# Nanobody substitutions against a ribosomal protein N-acetylase

The target is an acetyltransferase, a ribosomal protein N-acetylase from the Terrabacteria group.

Target sequence: MSCVLETIRLQLRSCQIEDVQIVHMLWINDCIRYFLFDNRVISLDEAQSFVEDSLANFEQHGYGIWLVFERGNDSLVGFAGFLPSQQGTPSLIYGIHPDRWGCGYATEAASAVLNYALENLALSKVRADVDEPNVASVRVLEKLRMRRIGDAIVNGHPLIYFERSRSEESINS

Starting nanobody, numbered sequentially along the chain: QLQLVESGGGLVQAGGSMRLSCAASRNVSIYYDGWHRQAPGKQRELVAKISGDITNYADSVKGRFTISRDNTKNTVYLQMNSLKVEDTAVYYCAALTLVKLRLYWGQGTQVTVSS

In silico complex, binder last:
């Protein structure tokens, strides 16, 4: 089922099985995979598996992976969305094609999916985990008003854990 | 340190059952857990994976193997029933973390099914 979000400059639509080649080409880009997949070049079958998982996640949870396009044309900008966590709190994921860096698109796209998750899906909270040296991602998460809730060194990688909770009023009964 | 530690392997007669366990030594956010296996002279193949409530199985094990996860213990299980000689392999636990979708492997545990 297709889910569409819009911002001032962007249209986000849920990825579909027909998008596997587009997703694969985006995710094997040198600059994207440097920050995703730990620089691995994933196979087409792996990309297909992620897209199939996203379709199932949209059915089960209402979230998954969106492809990000400029409004007014079908020019691909990147991707944004959420992956479920085995621990229960979904985690924000995003990436912008390097030809489109420097335009604020990462923050704009991530803000759209974050707002959708907290407001439309009414999720109580979401996470984002980031490598500490990834200063660009840290700054995006801070612009999204995500709060640092911890850090750790995992297999030599210093990580920062971010979280944002939905604003909700207490109702005393 | 994230370490994946498999247990439960060994020798079993054809038709028998065995349960493998894989515990994470550290609580880190996981996208999915899986079991792979590698028979002698063969490529490593996915056996089963679990992400949340969504499971997937190789055709060769459907109906015989069940993957499950105990989130309070950060442990994933593979229940293997109706074992066949061709299930003989080293079984590897795998986890894909949410940060950078990093792939981690356990050291492997031998499962030997005798006829």
């Amino acid at each position: 089922m297709s889910c569409v979000l819009e911002t001032i400059r962007l249209q986000l639509r849920s990825c579909q099985i027909e998008d596997v080649q587009i997703v694969h080409m985006l995710w094997i880009n040198d600059c994207i995979r440097y920050f995703l997949f730990d620089n691995r070049v994933i196979s087409l079958d792996e990309a297909q598996s992620f897209v199939e998982d996203s379709l199932a996640n949209f059915e089960q949870h209402g979230y998954g992976i969106w492809l990000v396009f400029e409004r007014g044309n079908d020019s691909l900008v990147g991707f944004a969305g959420f992956l479920p966590s085995q621990q229960g709190t979904p985690s924000l994921i995003y990436g912008i094609h390097p030809d489109r860096w420097g335009c604020g698109y990462a923050t704009e796209a991530a803000s759209a999916v974050l707002n959708y998750a907290l407001e439309n899906l009414a999720l109580s909270k979401v996470r984002a985990d980031v490598d500490e040296p990834n200063v660009a991602s840290v700054r995006v998460l801070e612009k999204l008003r995500m709060r640092r809730i911890g850090d750790a060194i995992v297999n030599g990688h210093p990580l920062i854990y971010f979280e944002r909770s939905r604003s909700e009023e207490s109702i005393n009964s | 340190q994230l370490q994946l530690v498999e247990s439960g392997g060994g020798l079993v007669q054809a038709g028998g059952s065995m349960r493998l366990s894989c515990a994470a030594s550290r609580n880190v956010s996981i996208y999915y857990d899986g079991w792979h296996r590698q028979a002698p002279g063969k490529q490593r193949e996915l056996v089963a994976k679990i992400s949340g409530d969504i499971t997937n199985y190789a055709d060769s094990v459907k109906g015989r193997f069940t993957i499950s996860r105990d989130n309070t213990k950060n442990t994933v299980y593979l229940q293997m029933n109706s074992l066949k000689v061709e299930d003989t392999a080293v079984y590897y636990c795998a986890a894909l973390t949410l940060v950078k979708l990093r792939l981690y492997w356990g050291q492997g545990t031998q499962v030997t099914v005798s006829s």

All structures and binding effects described here are computed predictions, and none has been measured.

## Design 1: N27T+L96I

The binder's N27, in CDR1, hydrogen-bonds to target Q87, and its L96, in CDR3, rests against target F50. Against the starting parent, N27T+L96I likely ties on predicted binding.

I96 still meets F50, while T27 has no lasting partner. Some hydrogen bonds near the binder's N-terminus disappear as contacts form elsewhere, so the changes may cancel. Neither substitution is kept.

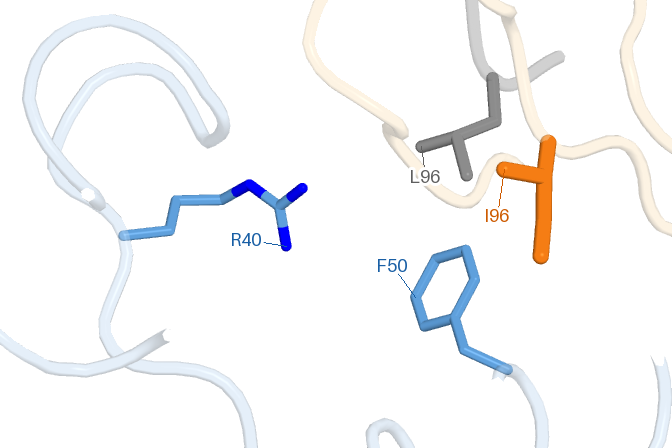
L96I beside target R40 and F50, with the old side chain in gray, the new one in orange and target residues in blue. Here and below, any dashes link polar atoms that lie close in one sampled model; some don't hold up in repeat predictions, and the text doesn't count them.

## Design 2: L96I+K100G

L96I returns with a substitution at binder K100, which forms a salt bridge with target D38, touches F35 and D131, and bonds to the backbone of Y34, F37 and D38. Against the target, this form is predicted to perform far better than the parent.

G100 keeps only the backbone hydrogen bond to F37, and I96 just grazes F50. The contacts alone don't explain the gain, but glycine may let CDR3 settle with less strain. The earlier tie involving L96I hints that K100G matters more, though neither is tested alone. Both carry forward.

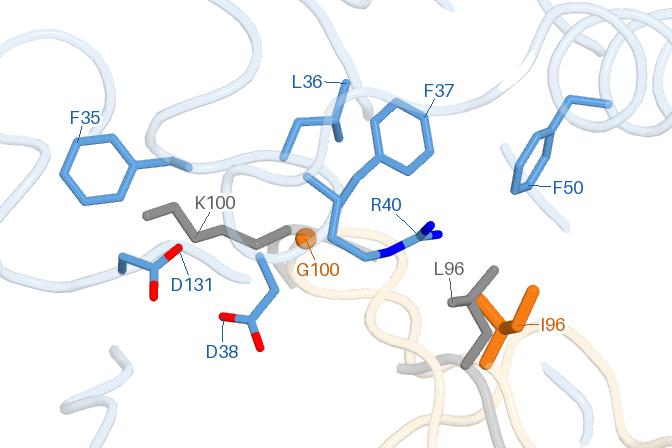
K100G and L96I with target F35, L36, F37, D38, R40, F50 and D131.

## Design 3: Y31I+G100E

Binder Y31, in CDR1, lies against target F50, L83 and P84 and hydrogen-bonds to N57, while G100 holds the backbone of target F37. Swap in Y31I+G100E and the nanobody ends up a much weaker predicted binder.

No reliable pose emerges. Isoleucine may cover the hydrophobic patch poorly, and glutamate would bring negative charge near target D38 and D131. The parent stays.

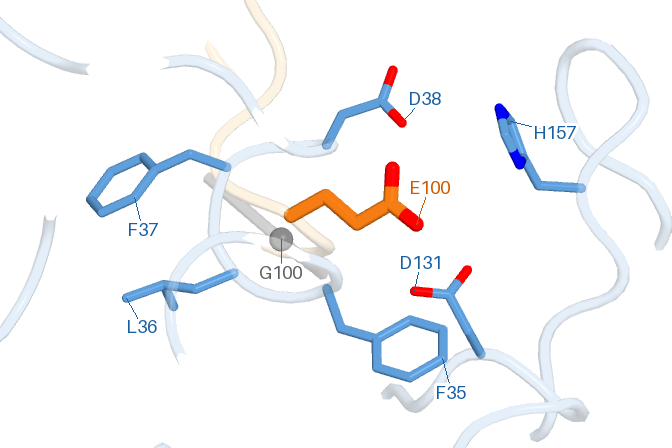
G100E with target F35, L36, F37, D38, D131 and H157.

## Design 4: R26P+L101W

Binder R26, in CDR1, hydrogen-bonds to the backbone of target I153. L101, in CDR3, sits among target L36, F37, F50, L83 and I93. Honestly, this mutant looks like a wash in the predictions.

P26 loses the hydrogen bond, while W101 keeps leucine's partners and also reaches target W27, I65 and F79. The pocket apparently has room for a large ring, whose extra packing may offset the lost bond. The parent is unchanged.

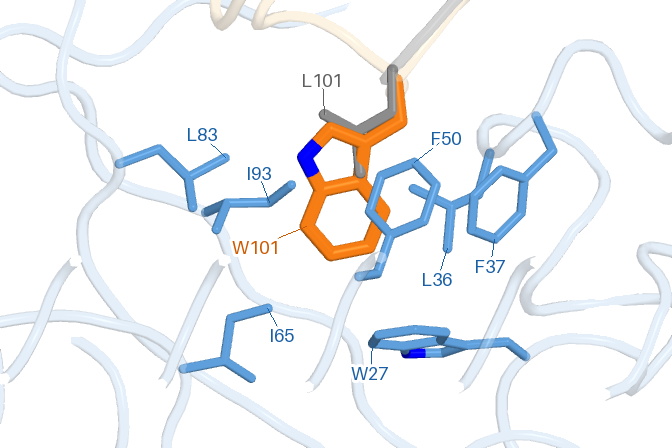
L101W among target W27, L36, F37, F50, I65, L83 and I93.

## Design 5: L101W+R102K

The same pocket substitution now comes with one at binder R102, which forms salt bridges with target D38 and D131 and leans on H157. Against the parent, L101W+R102K likely loses heavily on predicted binding.

The complex cannot be modelled with confidence. Since design 4 tolerates W101, suspicion falls on R102K or the combination. Lysine keeps the charge but lacks arginine's broad guanidinium group, which may be needed to span both aspartates. Both substitutions are dropped.

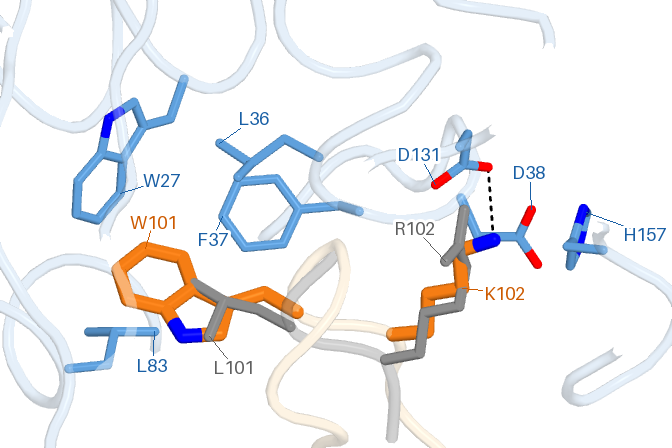
L101W and R102K with target W27, L36, F37, D38, L83, D131 and H157.

## Design 6: S51I+D53T

In CDR2, binder S51 only brushes target P84 and Q86, and binder D53 hardly reaches target Q60. The S51I+D53T form is predicted to perform better against the target than the parent.

I51 packs against the target's own D53, and T53 hydrogen-bonds to Q60, although binder K49 loses its bond to target S49. Added packing could help, as could removing a negative charge near an acidic target helix. This becomes the parent.

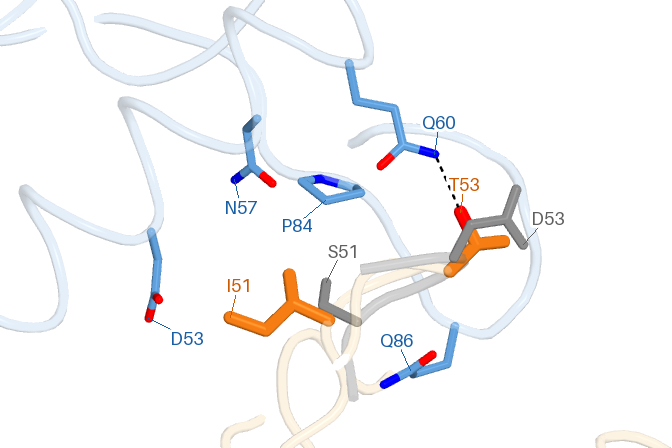
Binder S51I and D53T with target D53, N57, Q60, P84 and Q86.

## Design 7: D33I+Y104P

Binder D33, in CDR1, hydrogen-bonds to target Q86, and Y104, at the end of CDR3, rests on target N155. With D33I+Y104P swapped in, the nanobody is expected to bind far more weakly.

There is no trustworthy pose to interpret. Isoleucine cannot make the side-chain hydrogen bond, and proline may distort the base of CDR3, so either could be responsible. Neither is kept.

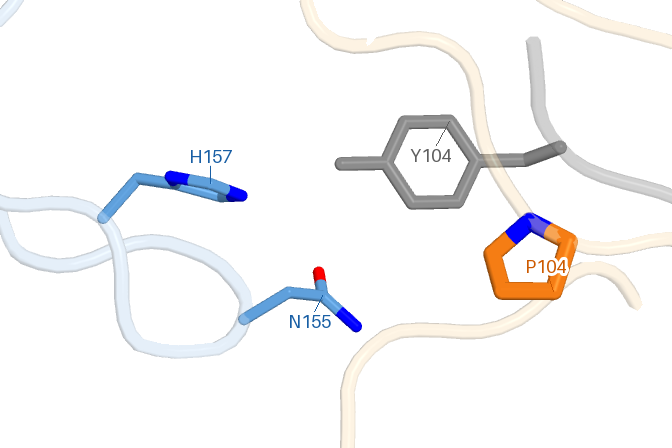
Y104P laid onto the earlier design's pose, near target N155 and H157.

## Design 8: S29N+L101I

Binder S29, in CDR1, skims target Q87, R127 and D129, while L101 occupies the hydrophobic pocket. Against the parent, S29N+L101I likely loses on computed binding.

N29 hydrogen-bonds to D129, but I101 no longer reaches target L83. The binder's V28 also loses target V154, and its Y31 loses the bond to N57. Isoleucine branches closer to the backbone and may fit the pocket less well, though N29 could also be shifting CDR1. The parent stands.

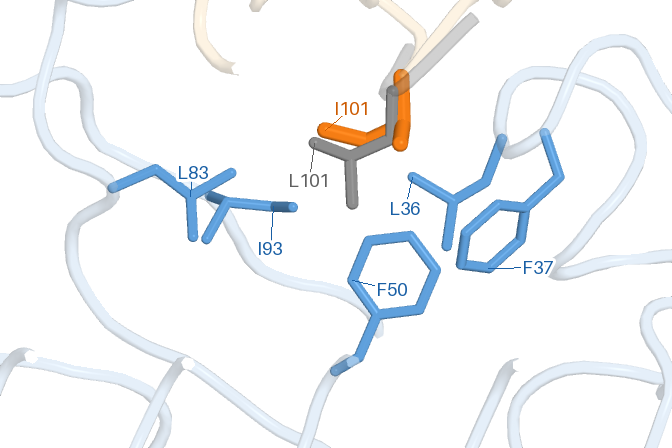
L101I among target L36, F37, F50, L83 and I93.

## Design 9: G100R+L101I

This design replaces binder G100, with its backbone bond to target F37, and the pocket residue L101. Against the target, the G100R+L101I form is modelled as performing far worse than the parent.

R100 makes salt bridges with target D38 and D131, and I101 gains backbone bonds to L36 and R40 but loses L83 and I93. My inference is that a long side chain at 100 draws its neighbor partly out of the pocket and competes for the partners of R102. The pair is discarded.

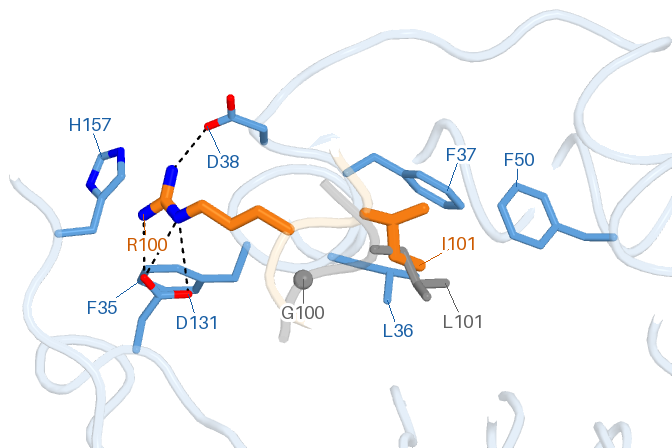
L101I and G100R with target F35, L36, F37, D38, F50, D131 and H157.

## Design 10: Y31I+R102T

Binder Y31 covers target F50, L83 and P84, and R102 pairs with target D38 and D131. Swap in Y31I+R102T and predicted binding ends up much weaker.

No dependable pose is found. Threonine cannot form the salt bridges and isoleucine lacks the aromatic ring, so separate anchors are probably weakened together. The parent remains.

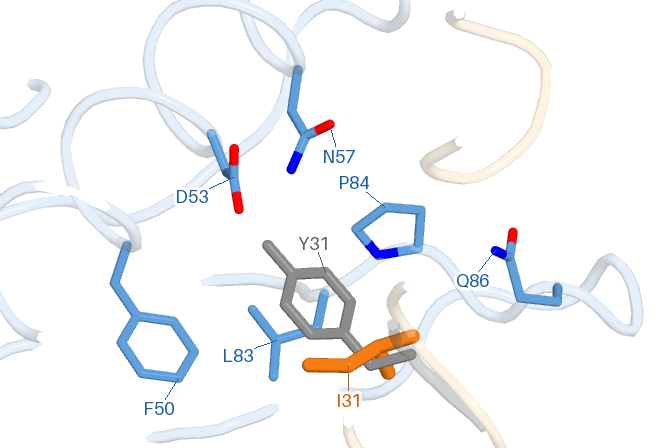
Y31I with target F50, D53, N57, L83, P84 and Q86.

## Design 11: D33H+G52S

Binder D33 and the backbone of G52, in CDR2, both hydrogen-bond to target Q86. Honestly, the D33H+G52S mutant looks like a wash for predicted binding.

H33 only grazes Q86. S52 keeps the backbone bond, adds a hydrogen bond to target H61 and touches P84, which may compensate. So D33 appears replaceable in this setting, but the pair is not adopted.

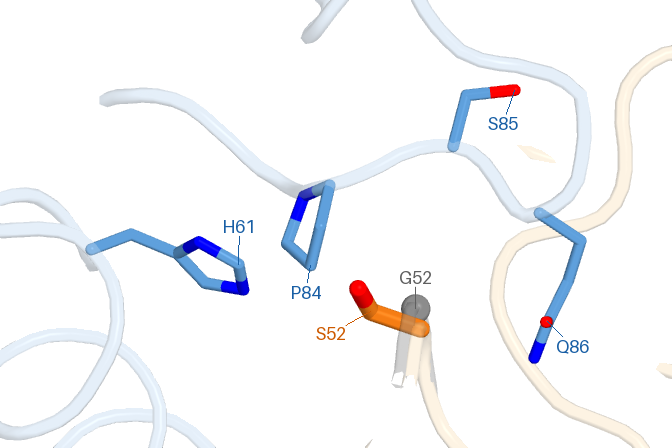
G52S with target H61, P84, S85 and Q86.

## Design 12: I54H+V99H

Binder I54, in CDR2, lies on target A56 and Q60, and V99, in CDR3, fits against target D129, V130 and L159. Against the parent, I54H+V99H likely loses on modelled binding.

H54 retains only A56, and H99 gains a hydrogen bond to D129 but loses V130. Aliphatic side chains may fit these surfaces more closely than a polar ring does, though the effects cannot be separated. The parent is retained.

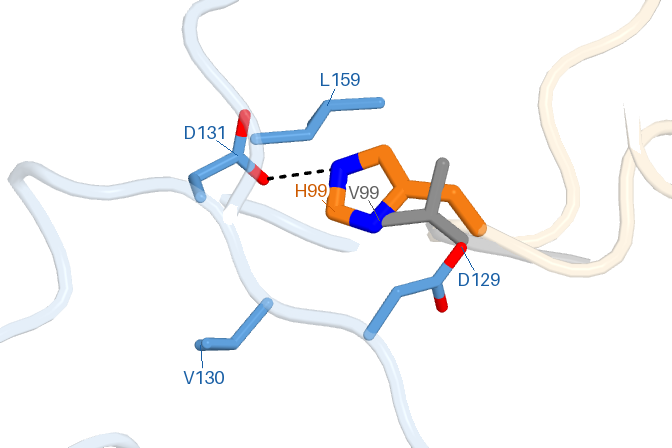
V99H with target D129, V130, D131 and L159.

## Design 13: Y31L+Y104V

The binder's Y31 sits on target F50, L83 and P84 and bonds to N57, and its Y104 rests on target N155. This form is predicted to perform far worse than the parent.

L31 holds only L83, and V104 scarcely reaches target V154 and N155. Binder Q1 and L2 also let go of N155, with L2 moving to target I153 and V154. The smaller side chains probably cannot replace the rings' broad surfaces. Neither carries forward.

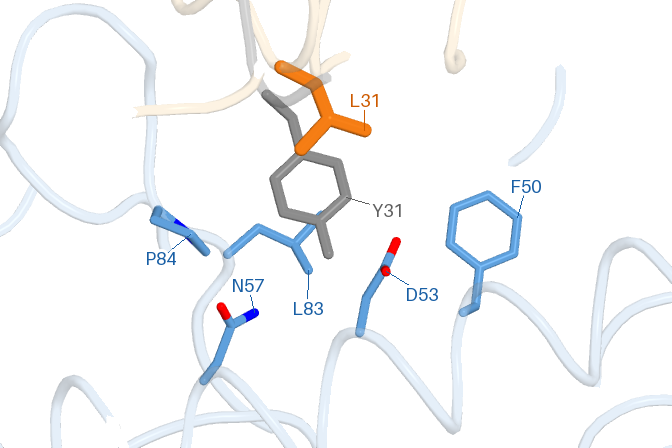
Y31L with target F50, D53, N57, L83 and P84.

## Design 14: Y32S+I51V

Binder Y32, in CDR1, makes only glancing contact with target Q86, and I51 packs against target D53. Swap in Y32S+I51V and the nanobody ends up a stronger predicted binder.

S32 has no steady partner, and V51 still meets D53. Binder Y31 trades its bond to target N57 for packing and a hydrogen bond with D53, and K49 regains target S49, while CDR1 backbone bonds to Q87 are lost. Trimming bulk may let neighboring residues settle against the helix. This is the new parent.

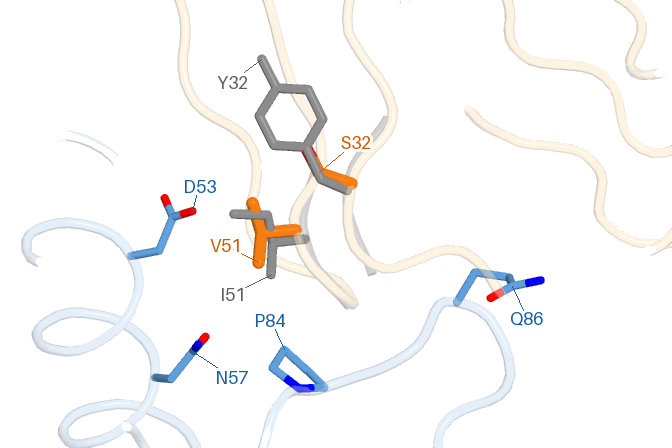
I51V and Y32S with target D53, N57, P84 and Q86.

## Design 15: Y31V+V99Y

Binder Y31 now engages target F50, D53, L83 and P84, while V99 meets target D129, V130 and L159. Honestly, this mutant looks like a big step backward in the predictions.

V31 only brushes L83 and P84. Y99 hydrogen-bonds to target D131 and H157, but binder G100 loses its backbone bond to F37. Valine probably leaves a gap at 31, and tyrosine at 99 may displace CDR3. The parent stays.

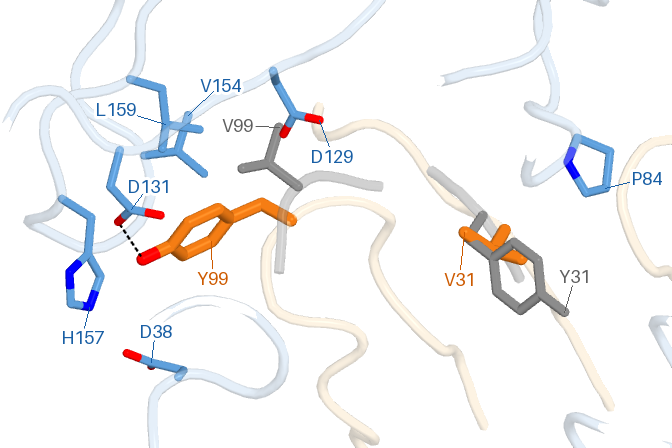
V99Y and Y31V with target D38, P84, D129, D131, V154, H157 and L159.

## Design 16: Y31H+L101F

Binder Y31 and L101 both touch target F50 and L83, with Y31 also bonding to target D53. Against the parent, Y31H+L101F likely loses on predicted binding.

F101 keeps leucine's partners and adds target W27. H31 touches L83 and bonds to the backbone of P84, but loses F50 and D53. With the pocket still filled, the smaller ring at 31 is the likelier cause, though it is not isolated. Neither substitution is kept.

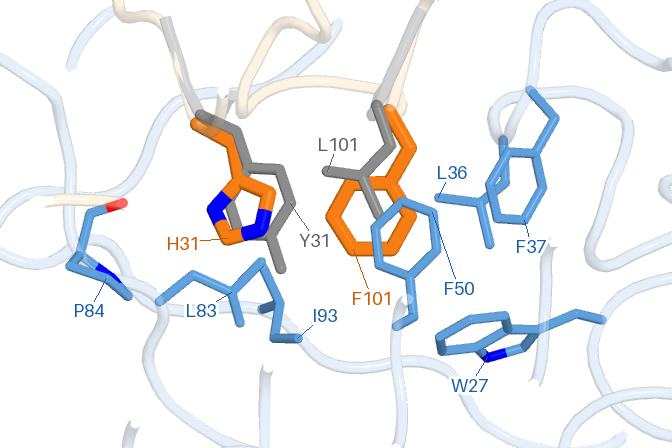
L101F and Y31H with target W27, L36, F37, F50, L83, P84 and I93.

## The overall best design

Design 14 ranks highest, carrying Y32S+S51V+D53T+L96I+K100G relative to the start. It is predicted to bind far better than the starting nanobody, and its interface is modelled with confidence.

Final sequence: QLQLVESGGGLVQAGGSMRLSCAASRNVSIYSDGWHRQAPGKQRELVAKIVGTITNYADSVKGRFTISRDNTKNTVYLQMNSLKVEDTAVYYCAAITLVGLRLYWGQGTQVTVSS

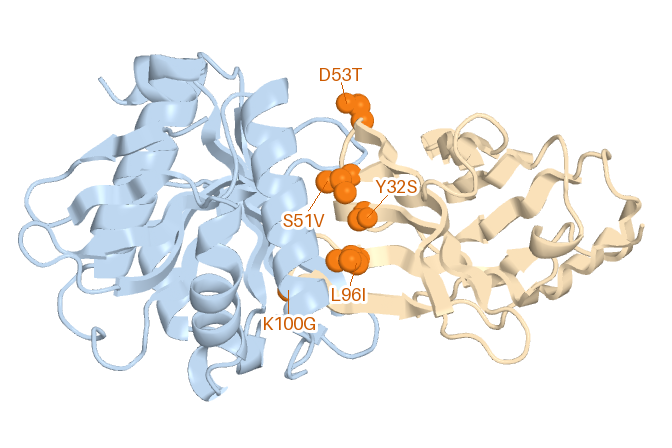
The whole final complex, with the target in pale blue, the binder in pale orange and side chains that differ from the start as orange spheres.

## What this target wants from a binder

The substitutions all come in pairs, so preferences at single positions are inferences. In CDR3, the predictions favor a compact hydrophobic V99, glycine at 100, leucine at 101 in the pocket around target F37, F50 and L83, and arginine at 102 bridging target D38 and D131. Aromatic rings fit at 101 but show no net benefit.

In CDR1, they favor tyrosine at 31, spanning target F50, D53, L83 and P84, and every design that replaces it ranks lower. They also favor a small S32 alongside V51, an uncharged T53 and an aliphatic I54 in CDR2, with Y104 kept against target N155.

The predictions argue against long charged residues at 100, isoleucine at 101, histidine or tyrosine at 99, and replacing Y31, R102 or Y104. Extra hydrogen bonds or salt bridges do not rescue designs that give up the central hydrophobic packing.